Mutating a minibinder against a Bacteroidota four helix bundle protein

The target, a four helix bundle protein from Bacteroidota or possibly one domain of it: MDTEFTKEQSFFRFEDLRIYNKALDYIDWVYNATMLFPEEHTKELISKFNSSAQAIAFYIAEGSARNKSQFVYYLKLAKSSVRECVVLTSMAEKQTYLTGTLVEESRNELKEMTKMLGALIGSLQRPNHRYKEKDNGGGNYQPEETVEVNKY

The starting design, a 94-residue helical minibinder: MSKKLKRKVRIALTLVAQMEHRAEKAEKLVGVDDPEIDKRKKRFRKAVKELKKAAKKLNPNDEESQKKFEEAKKKVKKEYEELMKALKKVLKKK

This is the structural model for those sequences.
């Protein structure tokens, strides 16, 4: 079916970010993987794995509401949560709760998110990058030292 | 079947194969025939068979098929845990 829609931006602008949606997919992946872990001796592992995966999305969302430098700060926190998930994937492998193929899936998703976060951070740190925030879903971006005081 | 549902099926079936492998290793350690273990093995294998059937019927446009798949996953987990409990109980007596 080839129906064209006029696609409007989400009220919460971070929902349109590719990295945010990738993080949601990874959260779903972790939920489905850990749902079948044996519960004996695994409650802490399951809880931490899910919470660390969720934190990736939470940091992206919070940072998107902030100014440019704060957004970079929160994106670095998201990368830290990605690294936590790498450790947790390895812990699950050592305990034999994940197979080699599922370990590879997790690690590949985490690698991709690391690259995407790094690219976004690098983009935001370039001198001529334009970062814009909207009143209806974003924070306030107010770079004090920008030379853009002369508009138009 | 959607890419997201195919991933869920792959994850579930791979983890179930790990459960089967762990149960088989524990059975070898027990090393004896036991009626309760045999009962739990049959229930676990039946639950795995039903999960595989639910996975084949899984349809992104059919909420009932998705509900049945999720229920089948929970049943496999429950029967696996009961099987492992039975195996551990016999192993402790040795």
């Amino acid at each position: 079916m080839d129906t064209e829609f006029t696609k409007e931006q989400s009220f919460f602008r971070f929902e349109d970010l590719r990295i945010y949606n990738k993080a949601l997919d990874y959260i779903d992946w972790v939920y489905n993987a850990t749902m079948l872990f044996p519960e004996e001796h695994t409650k802490e592992l399951i809880s931490k794995f899910n919470s660390s995966a969720q934190a990736i999305a939470f940091y992206i969302a919070e940072g998107s509401a902030r100014n440019k430098s704060q957004f970079v700060y929160y994106l670095k926190l998201a990368k830290s949560s990605v690294r936590e998930c790498v450790v947790l994937t390895s812990m699950a492998e050592k305990q034999t709760y994940l197979t080699g193929t599922l370990v590879e899936e997790s690690r590949n998703e985490l690698k991709e998110m690391t690259k995407m976060l790094g690219a976004l951070i690098g983009s935001l740190q370039r001198p001529n990058h334009r970062y814009k925030e909207k009143d209806n879903g974003g924070g306030n971006y107010q770079p004090e030292e920008t030379v853009e005081v002369n508009k138009y | 079947m959607s890419k997201k549902l195919k991933r869920k099926v792959r994850i579930a079936l791979t983890l179930v194969a790990q459960m089967e492998h762990r149960a088989e290793k524990a059975e070898k350690l027990v090393g004896v025939d036991d009626p309760e273990i045999d009962k739990r093995k049959k229930r676990f294998r039946k639950a795995v068979k039903e999960l595989k059937k639910a996975a084949k019927k899984l349809n992104p446009n059919d909420e009932e098929s998705q509900k049945k798949f999720e229920e089948a996953k929970k049943k496999v987990k429950k029967e696996y845990e009961e099987l492992m409990k039975a195996l551990k109980k016999v192993l402790k007596k040795k």

The site covers the target's helical stretch from Asp25 to Leu36, the loop after it, and a second region from Gln95 to Glu105. All structures and binding outcomes here are computed, and nothing has been measured in an assay. The starting design has no reliable predicted placement on the target. Each trial mutates the best binder so far, called the working design.

1. With Lys8Tyr, the binder is predicted to be about on par with the working design. An aromatic ring replaces a flexible positive side chain in helix 1, but neither version docks convincingly, so there are no contacts to compare. The mutation is not kept.

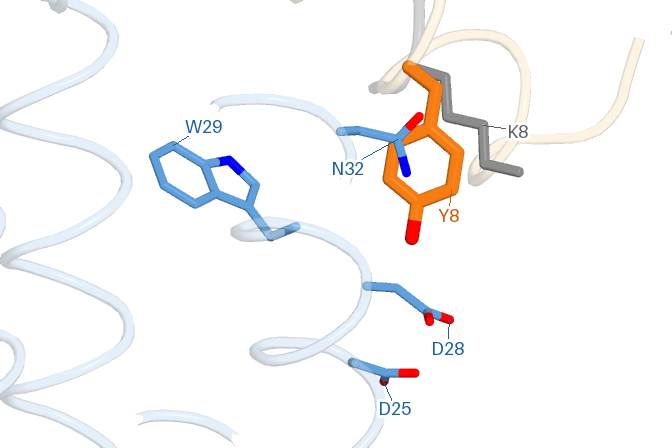
Binder Lys8Tyr near target Asp25, Asp28, Trp29 and Asn32, with the old side chain gray, the new one orange and target residues blue. The close-ups each come from a single predicted structure, whose polar contacts are dashed; some don't hold up in repeat predictions, and the text doesn't count them.

2. Lys4Ser, Arg7Ser, Gln18Gly and Tyr80Leu, applied together, yield a looser predicted binder. They shorten three helix 1 side chains, removing two positive charges, and take a ring off helix 3. The placement stays uncertain, so contacts cannot explain the decline, and the set is dropped.

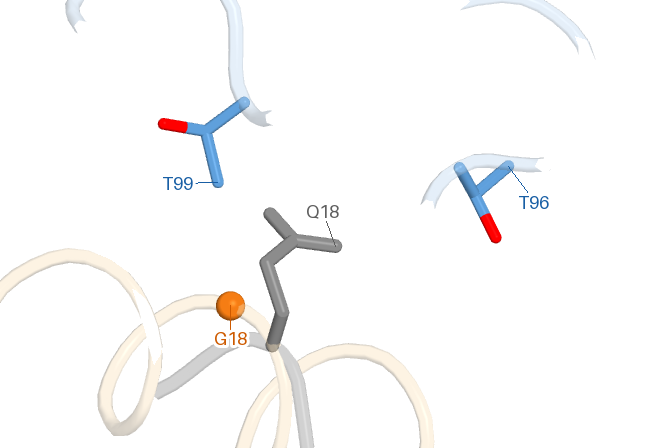
Binder Gln18Gly with target Thr96 and Thr99.

3. The mutant carrying Lys8Arg, Ile11Asn and Glu81Asn is predicted to be affinity-reducing. Making position 11 polar could remove a useful hydrophobic surface from helix 1, but with three mutations and no dependable complex, that is only a guess. None is kept.

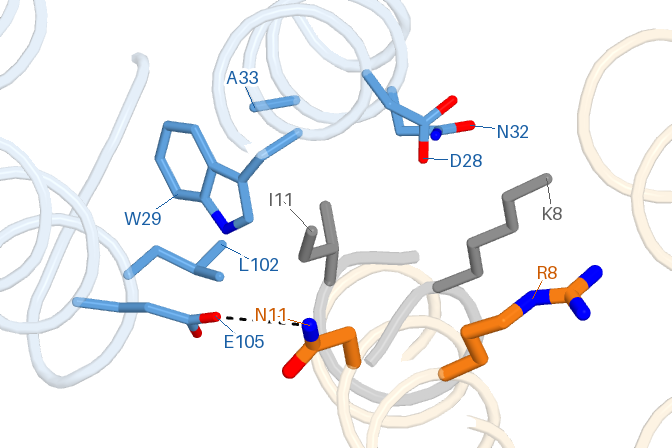
Binder Ile11Asn and Lys8Arg with target Asp28, Trp29, Asn32 and Leu102.

4. With Thr14Gln and Met19Leu, the model expects a looser binder than the working design. Helix 1 gets a longer polar side chain and a branched hydrophobic one. The binder still finds no settled position, leaving the cause unclear, and both are discarded.

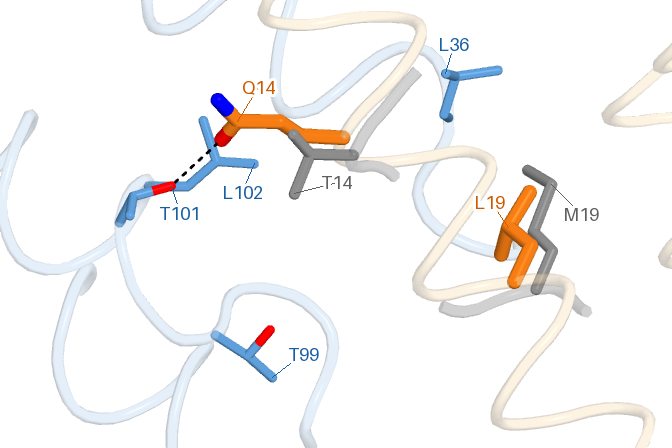
Binder Thr14Gln and Met19Leu with target Leu36, Thr99, Thr101 and Leu102.

5. Ile11Leu and Lys74His yield a binder predicted to be roughly equivalent to the working design. The first only moves a branch point in helix 1, while the second puts a mostly neutral ring in helix 3. No clear interface emerges, and the pair is set aside.

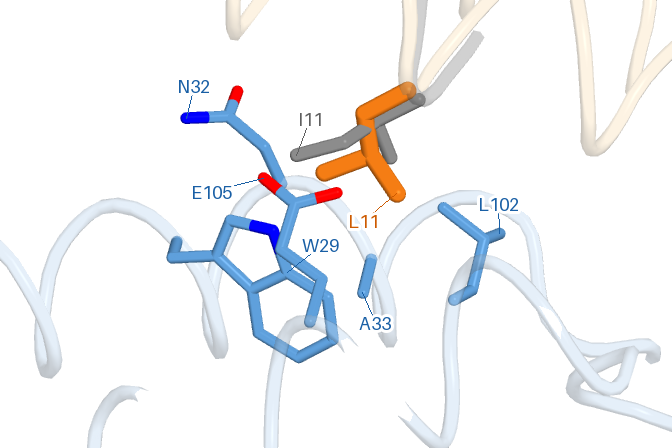
Binder Ile11Leu with target Trp29, Asn32, Ala33 and Leu102.

6. The combination of Lys8Ser, Thr14Asp, Gln18Phe and Leu87Ile comes out as affinity-reducing in the prediction. Helix 1 becomes less positive and gains a bulky ring, while the helix 3 swap is conservative. Docking remains too uncertain to explain the result, and all four are dropped.

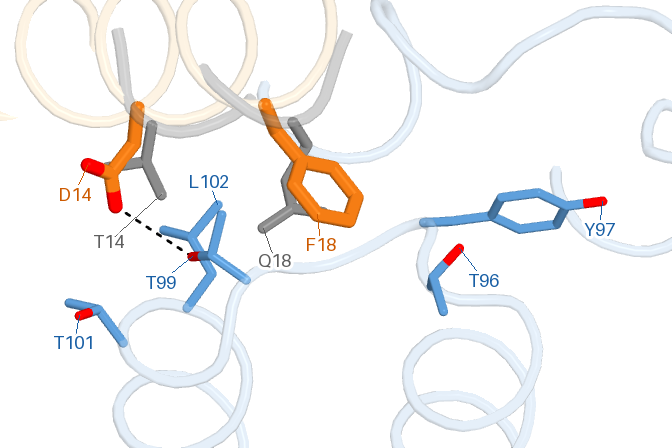
Binder Gln18Phe and Thr14Asp with target Thr96, Tyr97, Thr99 and Leu102.

7. With Tyr80Leu alone, predicted binding is about level with the working design. This helix 3 mutation therefore seems unlikely to explain trial 2 by itself. Since neither version docks reliably, it says little about what position 80 needs in a complex. Tyr80 stays.

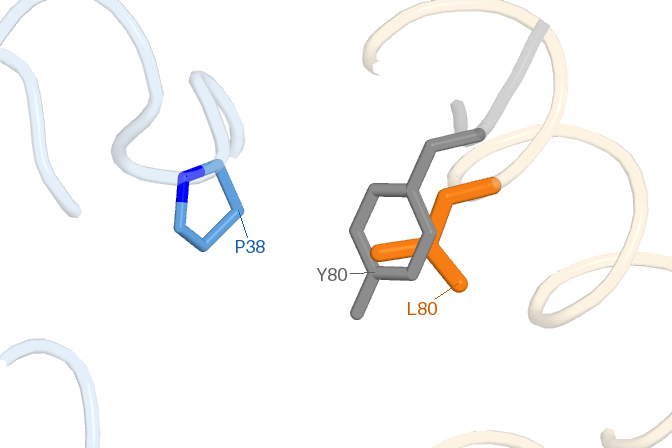
Binder Tyr80Leu beside target Pro38.

8. Lys73Arg, applied to this binder, yields a tighter predicted binder of the target. The model now places it with confidence: Arg73, in helix 3, hydrogen bonds to target Asn32 and rests against Met35. The charge is unchanged, so the benefit plausibly comes from arginine's longer reach and its flat guanidinium group, which can donate hydrogen bonds and pack at once. This becomes the working design.

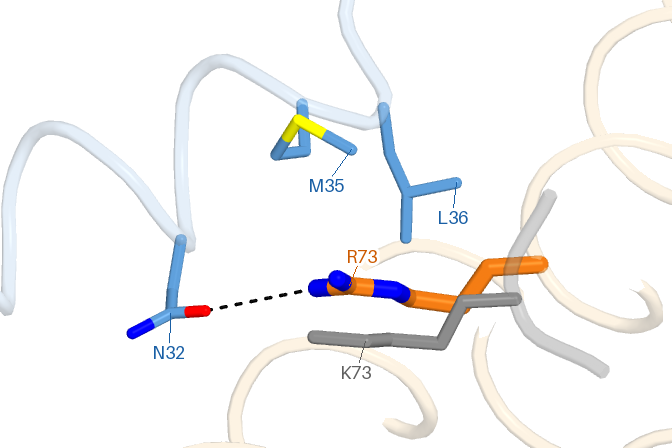
Binder Lys73Arg with target Asn32, Met35 and Leu36.

9. The Glu81Thr mutant is classed as affinity-neutral by the model. Glu81, in helix 3, packs against target Pro38 and hydrogen bonds to the Glu39 backbone, but sits close to that residue's negative charge. Threonine removes the like-charge pairing yet only grazes both residues, and binder Lys77 loses its salt bridge to Glu39. The relief and the losses may cancel. It is not kept.

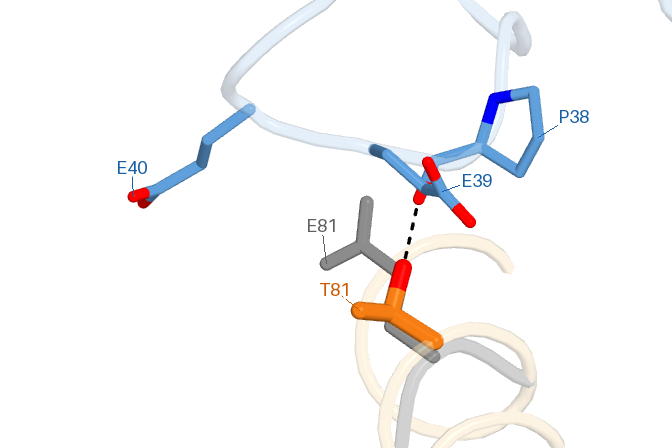
Binder Glu81Thr with target Pro38, Glu39 and Glu40.

10. With Lys8Ser, Lys77Arg and Glu81Thr, the binder is predicted to be tighter than the working design. Ser8 hydrogen bonds to target Asn32, where lysine only packed. Arg77 retains the packing against Leu36 and Glu39 and the hydrogen bond to the Phe37 backbone, giving up the Pro38 contact and the Glu39 salt bridge. Thr81 now bonds to the Glu39 backbone without bringing a negative charge. Binder Tyr80 and Lys85 gain contact with target Pro38 and Glu40 respectively, while binder Gln18 loses a hydrogen bond to the target's Tyr97 backbone. Glu81Thr was neutral alone, so the gain probably needs at least one of its partners. All three are carried forward.

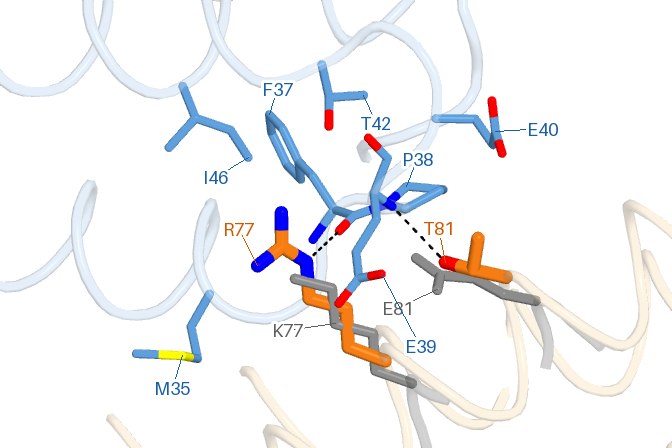
Binder Lys77Arg and Glu81Thr with target Phe37, Pro38, Glu39 and Glu40.

11. Ser8Thr, Leu15Phe, Glu70Asp and Arg77Phe yield a much looser predicted binder, which no longer docks reliably. Leu15, in helix 1, had nestled against target Ala33, Leu36 and Leu102, where a ring may be too bulky. Phe77 cannot donate arginine's side-chain hydrogen bond to the Phe37 backbone, and Thr8 adds a methyl group at the Asn32 contact. Glu70 had only brushed target Tyr31. The blame cannot be divided, and the set is rejected.

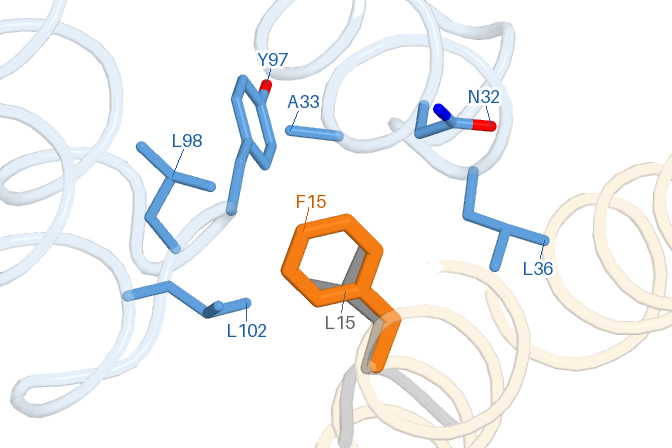
Binder Leu15Phe, laid onto the earlier design's pose, with target Ala33, Leu36, Leu98 and Leu102.

12. The mutant with Arg7Gln, Leu15Phe and Glu70Leu is predicted to be strongly affinity-reducing. Again no dependable complex forms. Neutral glutamine cannot replace the salt bridge from Arg7 to target Asp28, while position 70 has little contact to lose. Leu15Phe recurs from trial 11, which makes crowding at the hydrophobic patch a suspect, though it is never tested alone. Nothing is kept.

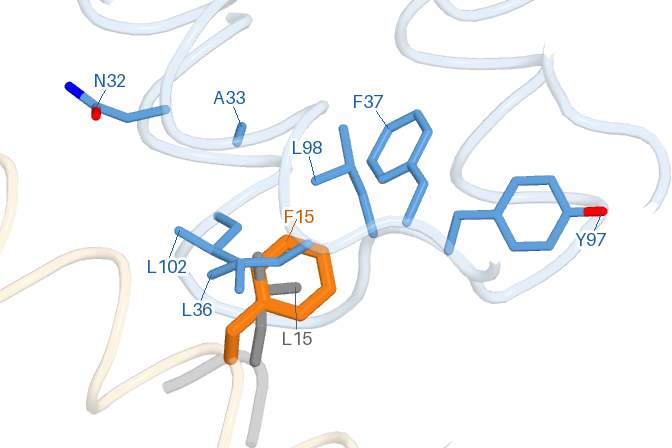
Binder Leu15Phe with target Ala33, Leu36, Phe37 and Leu102.

13. With Arg7Glu, Ile11Val, Leu15Gly and Arg22Ala, the model expects a far looser binder. Its placement becomes uncertain, and every changed residue had been touching the target. Glu7 would face Asp28 with a like charge. Valine offers less surface than Ile11, which lay against Trp29, Asn32, Ala33 and Leu102, and glycine removes Leu15's packing altogether. Alanine cannot make Arg22's hydrogen bond to Thr96. Any of these helix 1 changes could contribute, and all are discarded.

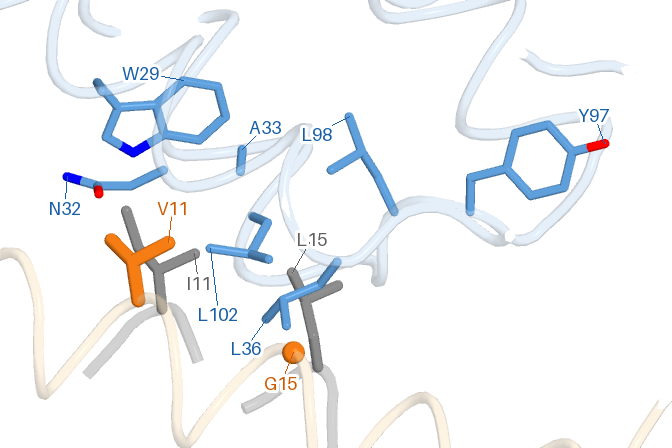
Binder Ile11Val and Leu15Gly with target Trp29, Ala33, Leu36 and Leu102.

14. Tyr80Lys, applied alone, yields a much looser predicted binder. Tyr80 had packed against target Pro38, and with lysine the binder loses its defined position. Aromatic rings sit well against proline, so a flexible charged chain is probably a poor substitute. Leucine was neutral in trial 7, before there was a clear interface, which leaves open whether the ring itself matters or just nonpolar bulk. Tyr80 is retained.

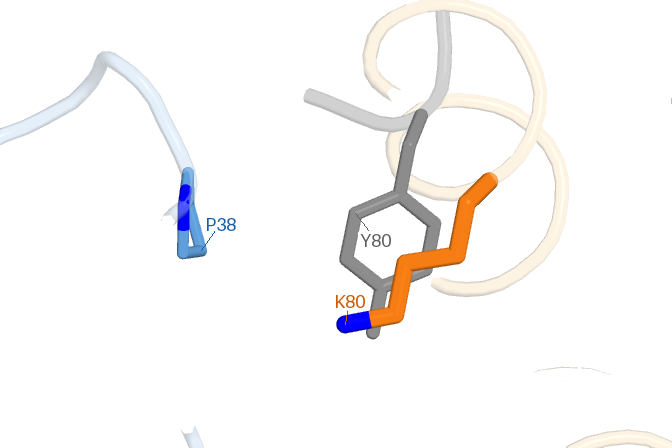
Binder Tyr80Lys beside target Pro38.

15. The Ser8Val, Arg77Asn and Thr81Tyr mutant is classed as strongly affinity-reducing by the model. No reliable docking survives. Valine lacks the hydroxyl that bonded to target Asn32, asparagine is probably too short to reach the Phe37 backbone, and tyrosine may crowd the spot where Thr81 met the Glu39 backbone. These effects cannot be separated, and the set is dropped.

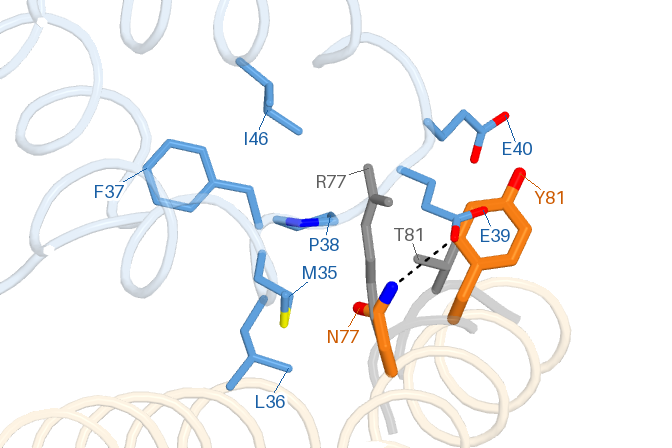
Binder Arg77Asn and Thr81Tyr with target Leu36, Phe37, Pro38 and Glu39.

16. With Met19His and Arg43Lys, the binder is predicted to be far tighter than the working design. Met19, in helix 1, merely packed against target Leu36, whereas histidine hydrogen bonds to its backbone. Binder Lys74 also takes over contact with target Met35 from Arg73. Position 43, in helix 2, makes no lasting target contact in either form. The directional bond from His19 is a plausible explanation, but an indirect effect of Lys43 cannot be excluded. Both are carried forward.

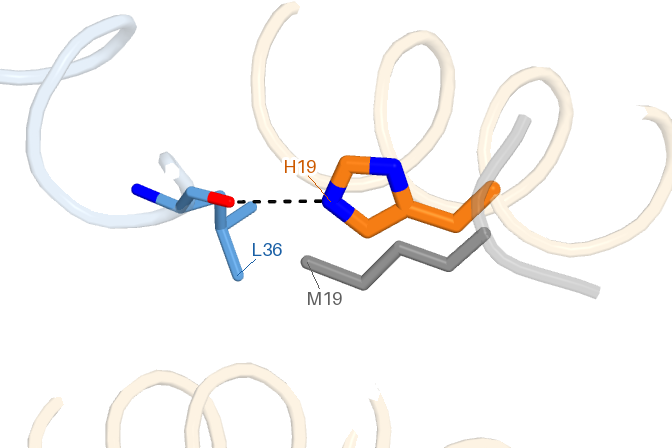
Binder Met19His beside target Leu36.

17. Lys4Ser, Gln18Gly, Leu29Lys and Val76Ala yield a tighter predicted binder. Ser4 hydrogen bonds to target Asp28, where lysine only packed. Gly18 gives up glutamine's hydrogen bonds to Thr99 and hardly reaches it, Ala76 loses valine's contact with Leu36, and position 29 stays off the interface. Meanwhile binder Arg7, Ile11 and Leu15 gain packing against target Asp28, Leu102 and Leu98 respectively, suggesting that smaller side chains let helix 1 settle closer. Lys4Ser and Gln18Gly were also in the unfavorable trial 2, so their value may depend on context. All four are kept.

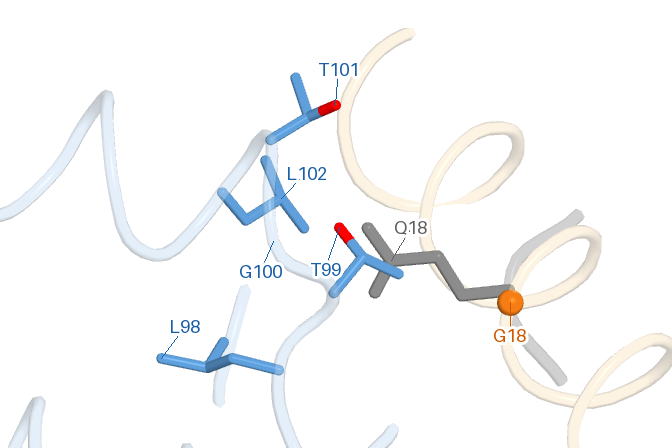
Binder Gln18Gly with target Leu98, Thr99, Thr101 and Leu102.

The best design overall combines trials 8, 10, 16 and 17, and is predicted to bind far better than the start, with a well-defined interface: MSKSLKRSVRIALTLVAGHEHRAEKAEKKVGVDDPEIDKRKKKFRKAVKELKKAAKKLNPNDEESQKKFEEARKKARKEYTELMKALKKVLKKK

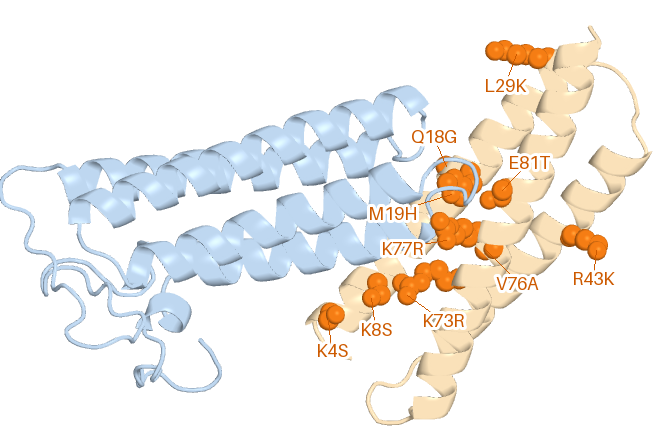
The final complex, with the target pale blue, the binder pale orange and side chains that differ from the start as orange spheres.

So what does this target want? The predictions favor a hydrophobic center on binder helix 1. Ile11, Thr14, Leu15 and Val16 together cover target Trp29, Ala33, Leu36, Leu98 and Leu102. Medium-sized aliphatic side chains appear to suit positions 11 and 15.

Around that center, the predictions favor positive charges and hydrogen bond donors. Binder Lys3 pairs with target Asp25, Arg7 with Asp25 and Asp28, and Arg10 with Glu105. Small serines at binder positions 4 and 8 bond to target Asp28 and Asn32, while binder His19 reaches the Leu36 backbone and Arg22 reaches Thr96.

On helix 3, the model favors arginine at position 73, against target Asn32, Met35 and Leu36, and a long donor such as Arg77 for the Phe37 backbone. Binder Tyr80 covers target Pro38, small uncharged Thr81 bonds to the Glu39 backbone, and Lys85 lies against Glu40.

The clearest thing to avoid is lysine at position 80, since that mutation was tested alone. From grouped mutations, the predictions also argue against phenylalanine or glycine at 15, losing the positive charge at 7, threonine or valine at 8, phenylalanine or asparagine at 77, and a bulky ring at 81.